# Designing a minibinder against PTS sugar transporter subunit IIA

The target is PTS sugar transporter subunit IIA from Lachnospiraceae.

Target sequence: MNLSEIFNENAIAVDIPADSKMKALEYLTDLLYKDQAIGDESEFLKDVLIREGEGQTGIGDGIAIPHGKSGTVRKDCIAFGKLKQPVTWESVDGKPVSVIFLFAVNKTTDADNHLRMMAMVARSLADEEICRRIKEVATKEDVFAVINEITAAMGIPAVN

Starting binder: MSEEALEYLIEGLLLLKAERKGIDYSVPPDKEELAKAAKEYLKSPEFDPEAFLEFLDKLLEKV

Co-folded model of the target and the binder:
């Protein structure tokens, strides 16, 4: 599994005009729905919020990793969002969030697959240059460039 | 990402794996050391997602 296989390229957005955590989650959920990655926006969002109640998803440095483990997920994937302005978000360093990796996983997904997705994101964010670049993306193309570079750095050959 | 933020993310991974194994990871006094060890593996040039998850299992066997 590589990052290009888990990122939903149709659920990537920058300059998102959300002014709250809830609006940011709604925006990304709508992208997943329009791409048919999820079957029901309300059901998915409820499952995301259940997970939010179990612990902080803001991991620091302006980044959050909310999770929707839901029966309505059709394709396990990650939606990416960068907000126009940071928003208040329960985060370990108390800082507002502007970069969001929204995990969409089916309730029946093997737990090791979910953990693999998280490990790939963690590996990517361990690179300080990648973190800097992801916080500076201004276009969807910038996001693709970062994801492709991460994939190449992991030694996964480009596929035509 | 700061070292502390990355360690927090890794602790989340360890908690999820421990839960599946029936281990109460929230109690172990050395969980920061486990997160640091996992972080060093995560950063290695030979990182592989499957091998990393097996490494986490080995760390948890000592809990």
């Amino acid at each position: 599994m590589n990052l290009s296989e888990i990122f939903n390229e149709n659920a990537i957005a920058v300059d998102i005009p959300a002014d709250s955590k809830m609006k940011a989650l709604e925006y990304l959920t709508d992208l997943l729905y329009k791409d048919q990655a999820i079957g029901d926006e309300s059901e998915f969002l409820k499952d995301v919020l259940i997970r939010e109640g179990e612990g902080q998803t803001g991991i620091g440095d302006g980044i959050a990793i909310p999770h929707g483990k839901s029966g309505t997920v059709r394709k396990d994937c990650i939606a990416f969002g960068k907000l126009k302005q940071p928003v208040t978000w329960e985060s370990v360093d108390g800082k507002p969030v502007s970069v969001i990796f929204l995990f969409a996983v089916n309730k029946t997904t093997d737990a090791d697959n979910h953990l693999r997705m998280m490990a790939m994101v963690a590996r990517s964010l361990a690179d300080e240059e990648i973190c800097r670049r992801i916080k500076e993306v201004a276009t969807k193309e910038d996001v693709f460039a970062v994801i492709n570079e991460i994939t190449a750095a992991m030694g996964i050959p480009a596929v035509n | 990402m700061s070292e502390e933020a990355l360690e927090y993310l890794i602790e989340g991974l360890l908690l999820l794996k421990a839960e599946r194994k029936g281990i109460d990871y929230s109690v172990p006094p050395d969980k920061e050391e486990l997160a640091k060890a996992a972080k060093e593996y995560l950063k290695s040039p030979e990182f592989d997602p499957e091998a990393f998850l097996e490494f986490l299992d080995k760390l948890l066997e000592k809990v």

Every structure and effect described here comes from computer prediction, not measurement.

## Trial 1: L to F at position 6, K to Y at position 43

Q: Would these swaps leave binding unaffected?

A: No, binding is predicted to drop. The binder's L6, in helix 1, rests against target A126, while its K43, in helix 2, grazes target R123 and A126. The variant cannot be placed reliably, and neither swap can be blamed alone.

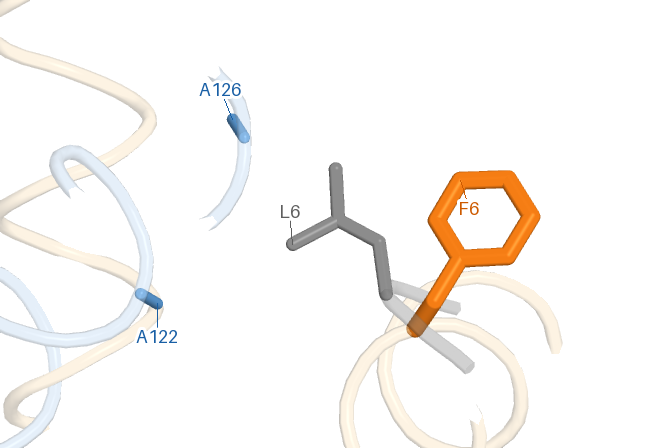
L to F at position 6, overlaid on the earlier pose, with the old side chain gray, the new orange, and target A122 and A126 blue. Only one of the repeated predictions is pictured each time, with dashes for its possible hydrogen bonds; only those that persist from model to model count as bonds in the text.

## Trial 2: M to Y at position 1

Q: Does the Y1 variant hold the target more tightly?

A: Seemingly not; its predicted grip loosens. The binder's M1 lies against target I59 and L125. Tyrosine's placement is uncertain, but flexible methionine may fit this greasy patch better than a ring.

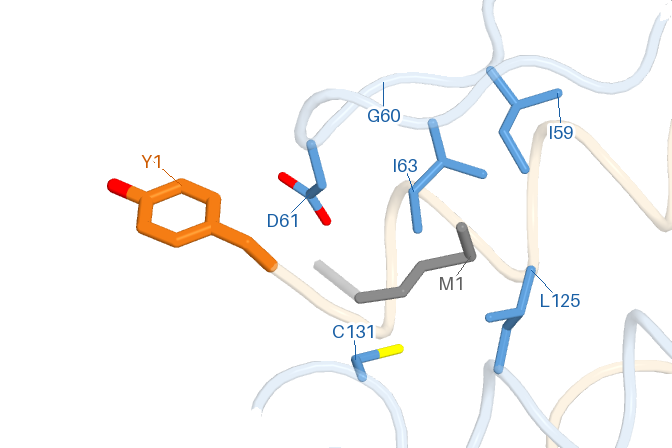
M to Y at position 1, overlaid on the earlier pose, near target I59 and L125.

## Trial 3: L to Q at position 6

Q: Is this swap likely to harm binding?

A: Yes, it is predicted to be harmful. No dependable structure emerges, but polar glutamine is plausibly a poorer partner than leucine for the methyl group of target A126.

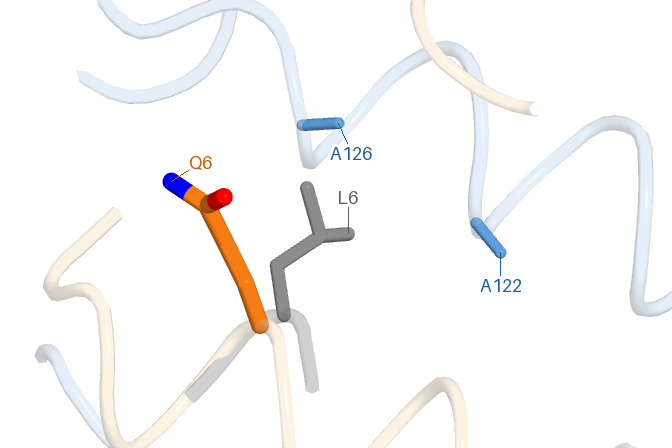
L to Q at position 6, beside target A122 and A126.

## Trial 4: L to W at position 13, R to H at position 20

Q: Is binding gained or reduced with this pair?

A: Reduced, by prediction. In helix 1, L13 touches target M118 and A119, while R20 touches target A111 and forms a salt bridge with D112. The new contacts are unclear; tryptophan may be too bulky, or mostly neutral histidine may forfeit the bridge.

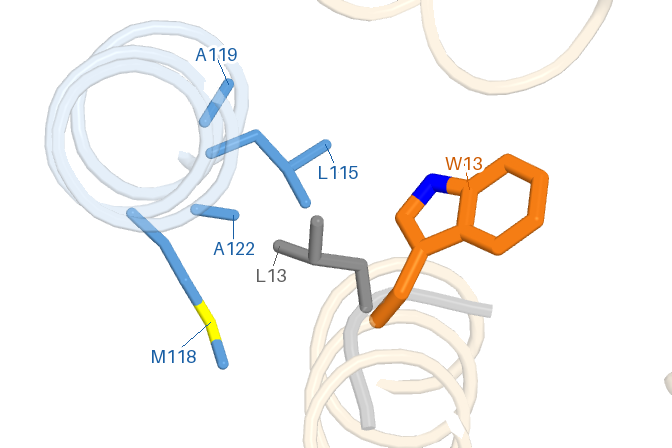
L to W at position 13, facing target M118 and A119.

## Trial 5: L to A at position 6, K to E at position 17

Q: What is the expected effect of these swaps?

A: They are expected to diminish binding. Alanine offers target A126 less surface, and glutamate could repel target D112, the salt-bridge partner of the binder's K17. Without a trustworthy structure, both explanations remain inferences.

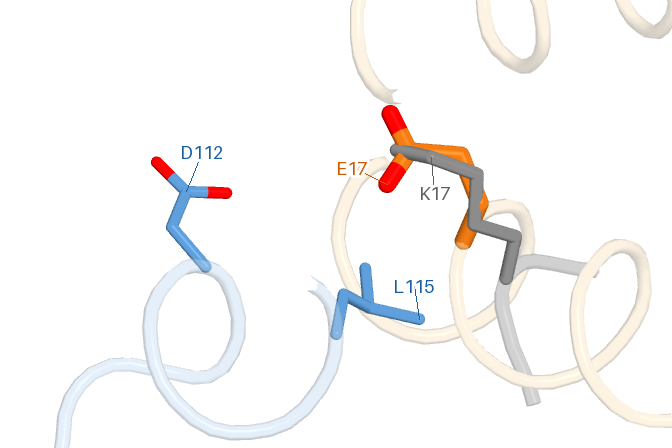
K to E at position 17, near target D112 and L115.

## Trial 6: L to F at position 9, L to E at position 16

Q: Is this variant worth synthesizing for tighter binding?

A: Likely yes: predicted binding improves, making it the best design so far. In helix 1, L9 touches target A122, whereas F9 also reaches the target's hydrophobic I59, I65 and M118. E16 keeps leucine's contact with target L115 but loses M118. Elsewhere, the binder's S2 loses a backbone hydrogen bond to target D61. This trial alone cannot divide the credit.

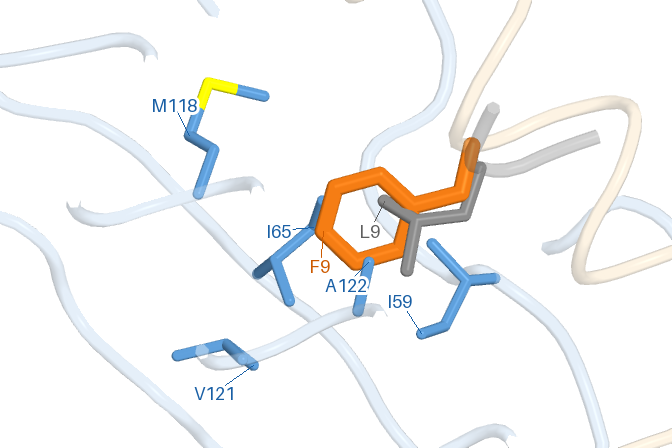
L to F at position 9, among target I59, I65, M118 and A122.

## Trial 7: M to F at position 1, L to Q at position 53

Q: Is it true that these swaps would leave binding unaffected?

A: No, predicted binding drops sharply. The binder's L53, in helix 3, nestles against target D112, L115 and R116. The variant's position is unresolved, but glutamine may weaken that packing, and a ring may again fit poorly at position 1.

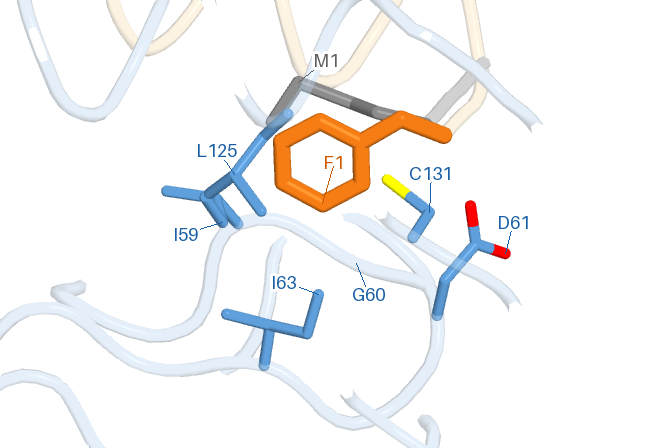
M to F at position 1, near target I59 and L125.

## Trial 8: K to E at position 43, F to L at position 52

Q: Does this variant hold on more tightly?

A: Seemingly not; its modelled grip loosens greatly, leaving no clear binding arrangement. The binder's F52 covers target A119, which smaller leucine may do less well. The charge reversal at position 43 could also contribute.

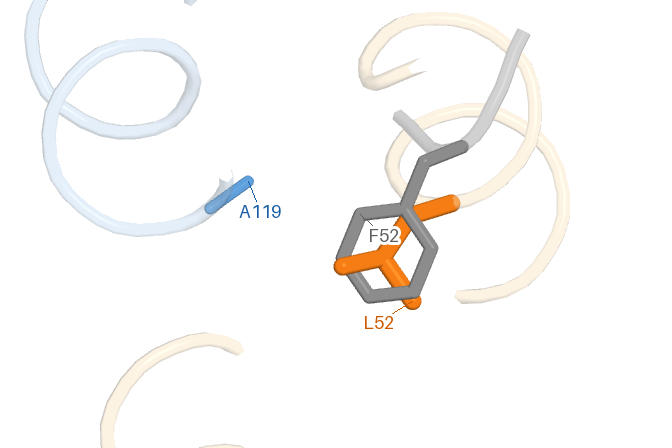
F to L at position 52, opposite target A119.

## Trial 9: F to L at position 9

Q: Is restoring leucine likely to be harmful?

A: No, it is predicted to be about neutral. L9 touches target I59, I65 and A122, though not M118. This variant differs from the start only by E16, suggesting that glutamate supplies much of the gain in trial 6. The best design so far keeps F9.

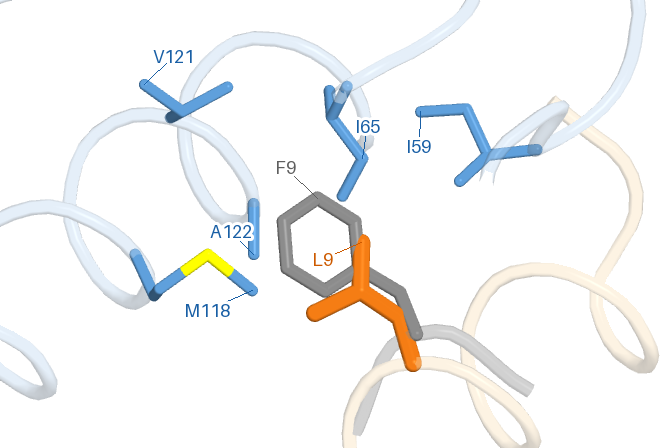
F to L at position 9, among target I59, I65, M118 and A122.

## Trial 10: L to F at position 6

Q: Is binding gained or reduced with this swap alone?

A: Reduced, in the prediction. F6 touches target A122 and A126 just as L6 now does, and the binder's K43 settles against A126 too. These contacts do not explain the loss.

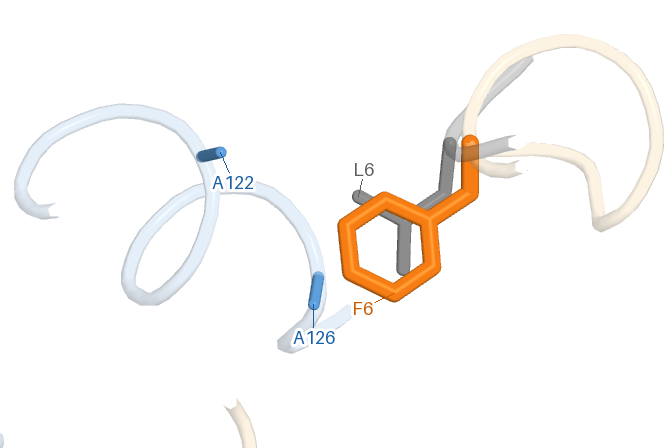
L to F at position 6, beside target A122 and A126.

## Trial 11: F to W at position 52, L to Y at position 53

Q: In short, what should this pair do to binding?

A: It is expected to diminish binding severely. The binder's F52 and L53 already sit against the target helix bearing L115, R116 and A119. Larger side chains may crowd it, though their placement is uncertain.

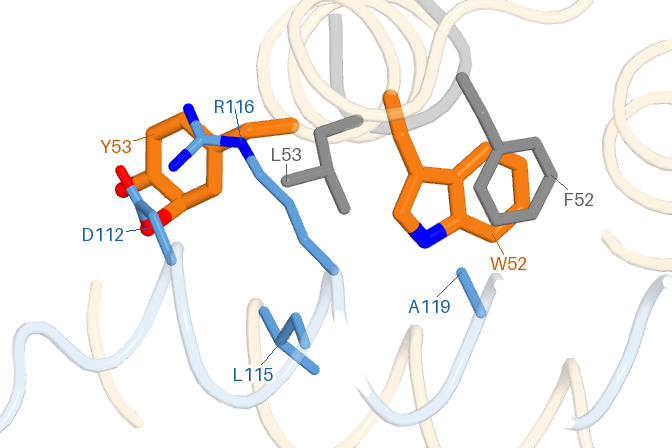
F to W at position 52 and L to Y at position 53, facing target L115, R116 and A119.

## Trial 12: K to E at position 43, S to E at position 44

Q: Is this variant worth making for a tighter hold?

A: No, it is predicted to bind worse. The binder's loop residue S44 hydrogen-bonds to target R123 through its backbone. Glutamates might be expected to attract arginine, but could disturb the loop instead; no reliable structure settles this.

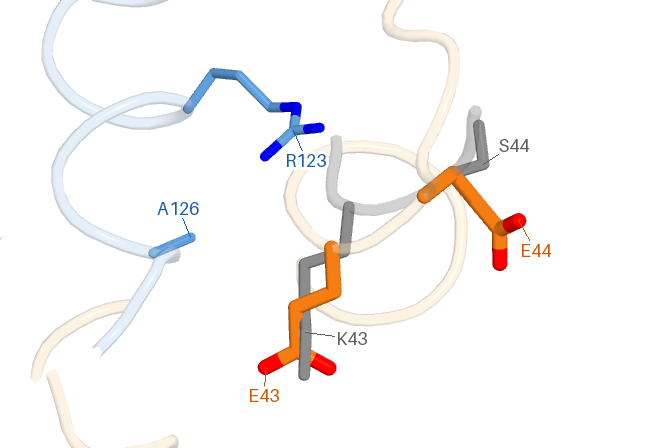
K to E at position 43 and S to E at position 44, near target R123 and A126.

## Trial 13: S to W at position 44

Q: Would tryptophan here leave binding unaffected?

A: No, computed binding falls steeply, and the new contacts are unknown. Together with trial 12, this suggests that the loop needs a small residue to present its backbone to target R123.

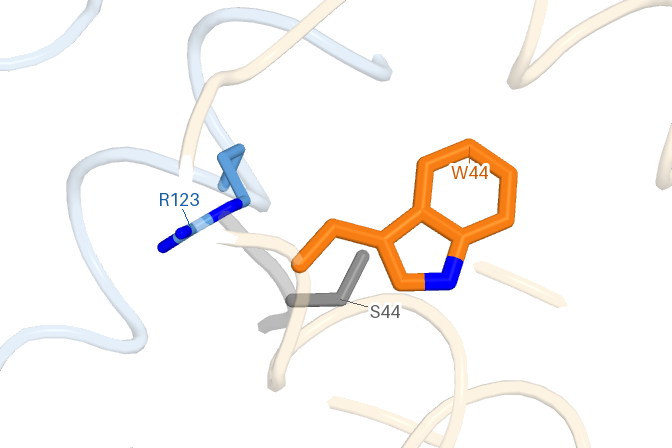
S to W at position 44, beside target R123.

## Trial 14: A to M at position 5, F to D at position 47

Q: Does this variant grip the target more tightly?

A: Seemingly not; its predicted grip is far looser, with no settled fit. The binder's A5 only brushes target I59 and V92, while its loop residue F47 leans on target A119 and R123. Aspartate removes that broad aromatic surface, though methionine's bulk may also matter.

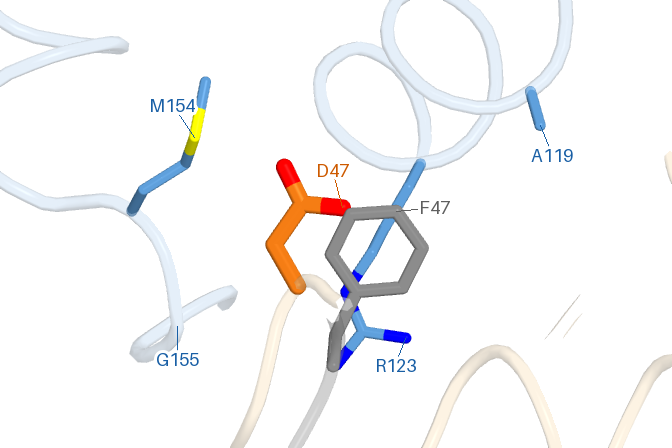
F to D at position 47, near target A119 and R123.

## Trial 15: A to S at position 5, G to Q at position 12

Q: Are these swaps likely to harm binding?

A: No, they are predicted to help, and both join the best design so far. Unlike alanine, S5 has a hydroxyl; it hydrogen-bonds to target D61 and the I59 backbone, and touches G60. Q12 hydrogen-bonds to target R51, where glycine has no lasting contact. The binder's S2 also regains its backbone bond to D61. Either swap, or both, may help anchor helix 1.

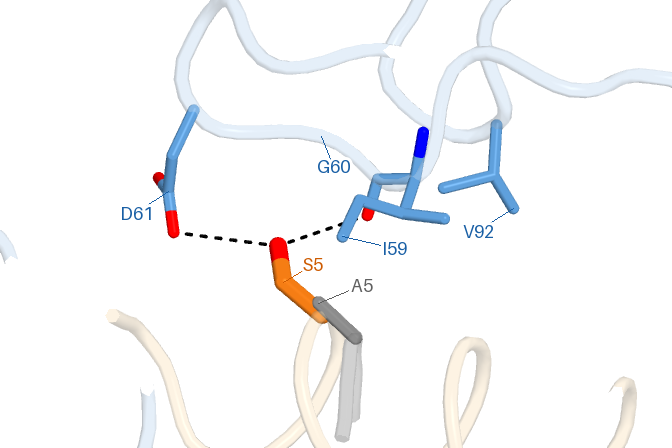
A to S at position 5, beside target I59, G60 and D61.

## Trial 16: L to I at position 13

Q: Is binding gained or reduced with isoleucine here?

A: Gained, by prediction, so I13 is kept. L13 touches target L115, M118 and A119, while the equally greasy but differently branched I13 touches only M118. The contacts do not explain the improvement.

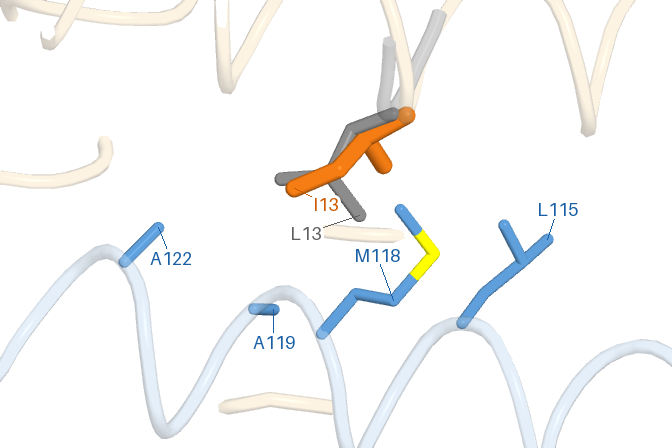
L to I at position 13, facing target L115, M118 and A119.

## Trial 17: R to S at position 20, E to Y at position 50

Q: What effect is expected from this pair?

A: It is expected to enhance binding, and both swaps carry forward. By now, the binder's R20 touches target A111 and lies near the target's positive K69; serine makes no persistent contact and may relieve that repulsion. In helix 3, Y50 gives up glutamate's salt bridge with target R116 but still lies against it, a pairing that often suits aromatic rings. Neither swap is tested alone.

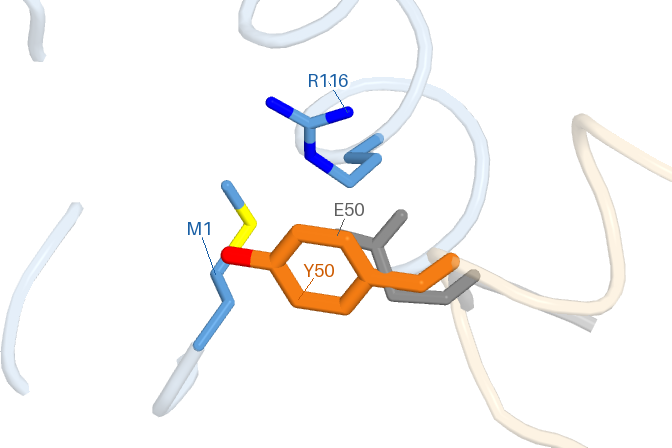
E to Y at position 50, near target M1 and R116.

## Trial 18: L to I at position 42

Q: Is the I42 variant worth synthesizing for tighter binding?

A: No, it is predicted to bind worse. This helix 2 residue keeps its contacts with target A122 and R123, including a backbone hydrogen bond to R123, and adds A119. The contacts leave the loss unexplained.

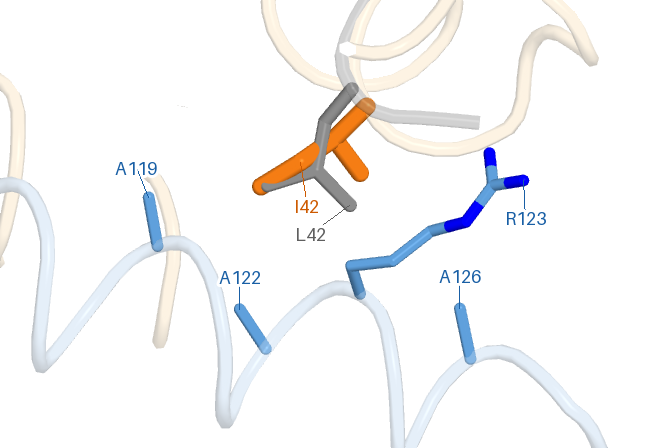
L to I at position 42, beside target A119, A122 and R123.

## Trial 19: K to L at position 17, L to I at position 42

Q: Would these swaps together leave binding unaffected?

A: No, modelled binding drops. L17 still touches target L115 but loses lysine's salt bridge with target D112, while I42 repeats its contacts from trial 18. Since I42 is unfavorable alone, the cost of losing the bridge is unclear.

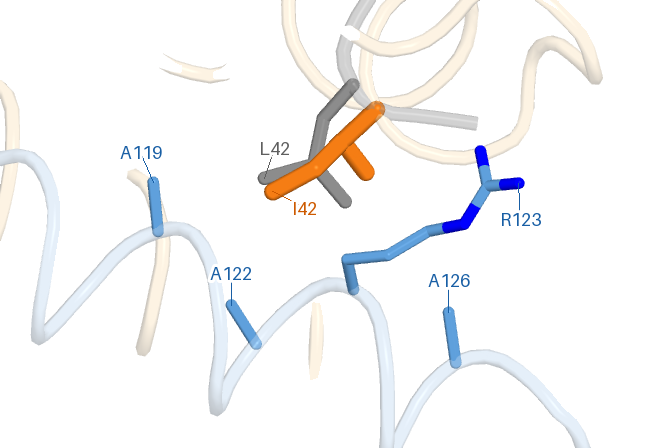
L to I at position 42, with target A119, A122, R123 and A126.

## What this target wants from a binder

The overall best design comes from trial 17 and is predicted to bind far better than the start, with a confidently modelled interface. It carries S5, F9, Q12, I13, E16, S20 and Y50.

Final binder: MSEESLEYFIEQILLEKAESKGIDYSVPPDKEELAKAAKEYLKSPEFDPYAFLEFLDKLLEKV

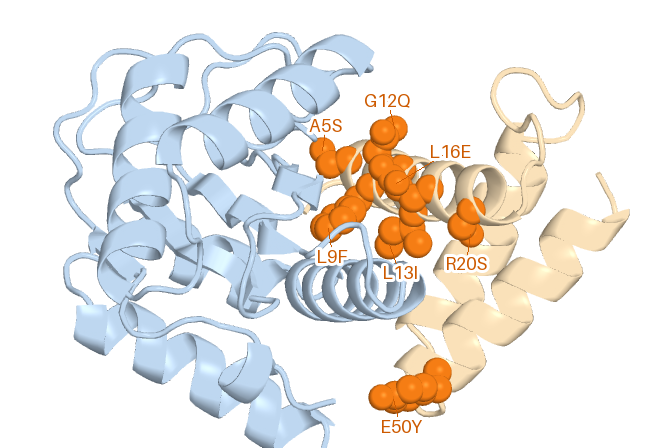
The final complex, with the target pale blue, the binder pale orange, and side chains that differ from the start as orange spheres.

The predictions favor a hydrophobic face on helix 1 and the tip before it: M1, L6, Y8, F or L at position 9, and I13, together covering target I59, I65 and the helix from M118 to A126. Polar partners border this face. S5 bonds to the target loop at I59 and D61, Q12 to target R51, and K17 to target D112, while E16 forms salt bridges with target R51 and K69 in the final model.

On the binder's other segments, the predictions favor L42, F47, P49, F52 and L53 against the target helix from L115 to R123, with a small S44 offering its backbone to R123. A small, neutral residue at position 20 and an aromatic one at 50 are favored as a pair.

The predictions argue against rings at position 1, replacing L6 or L42, and bulk at position 44. From paired swaps only, they also caution against tryptophan at 13 and against changing K17, K43, F47, F52 or L53.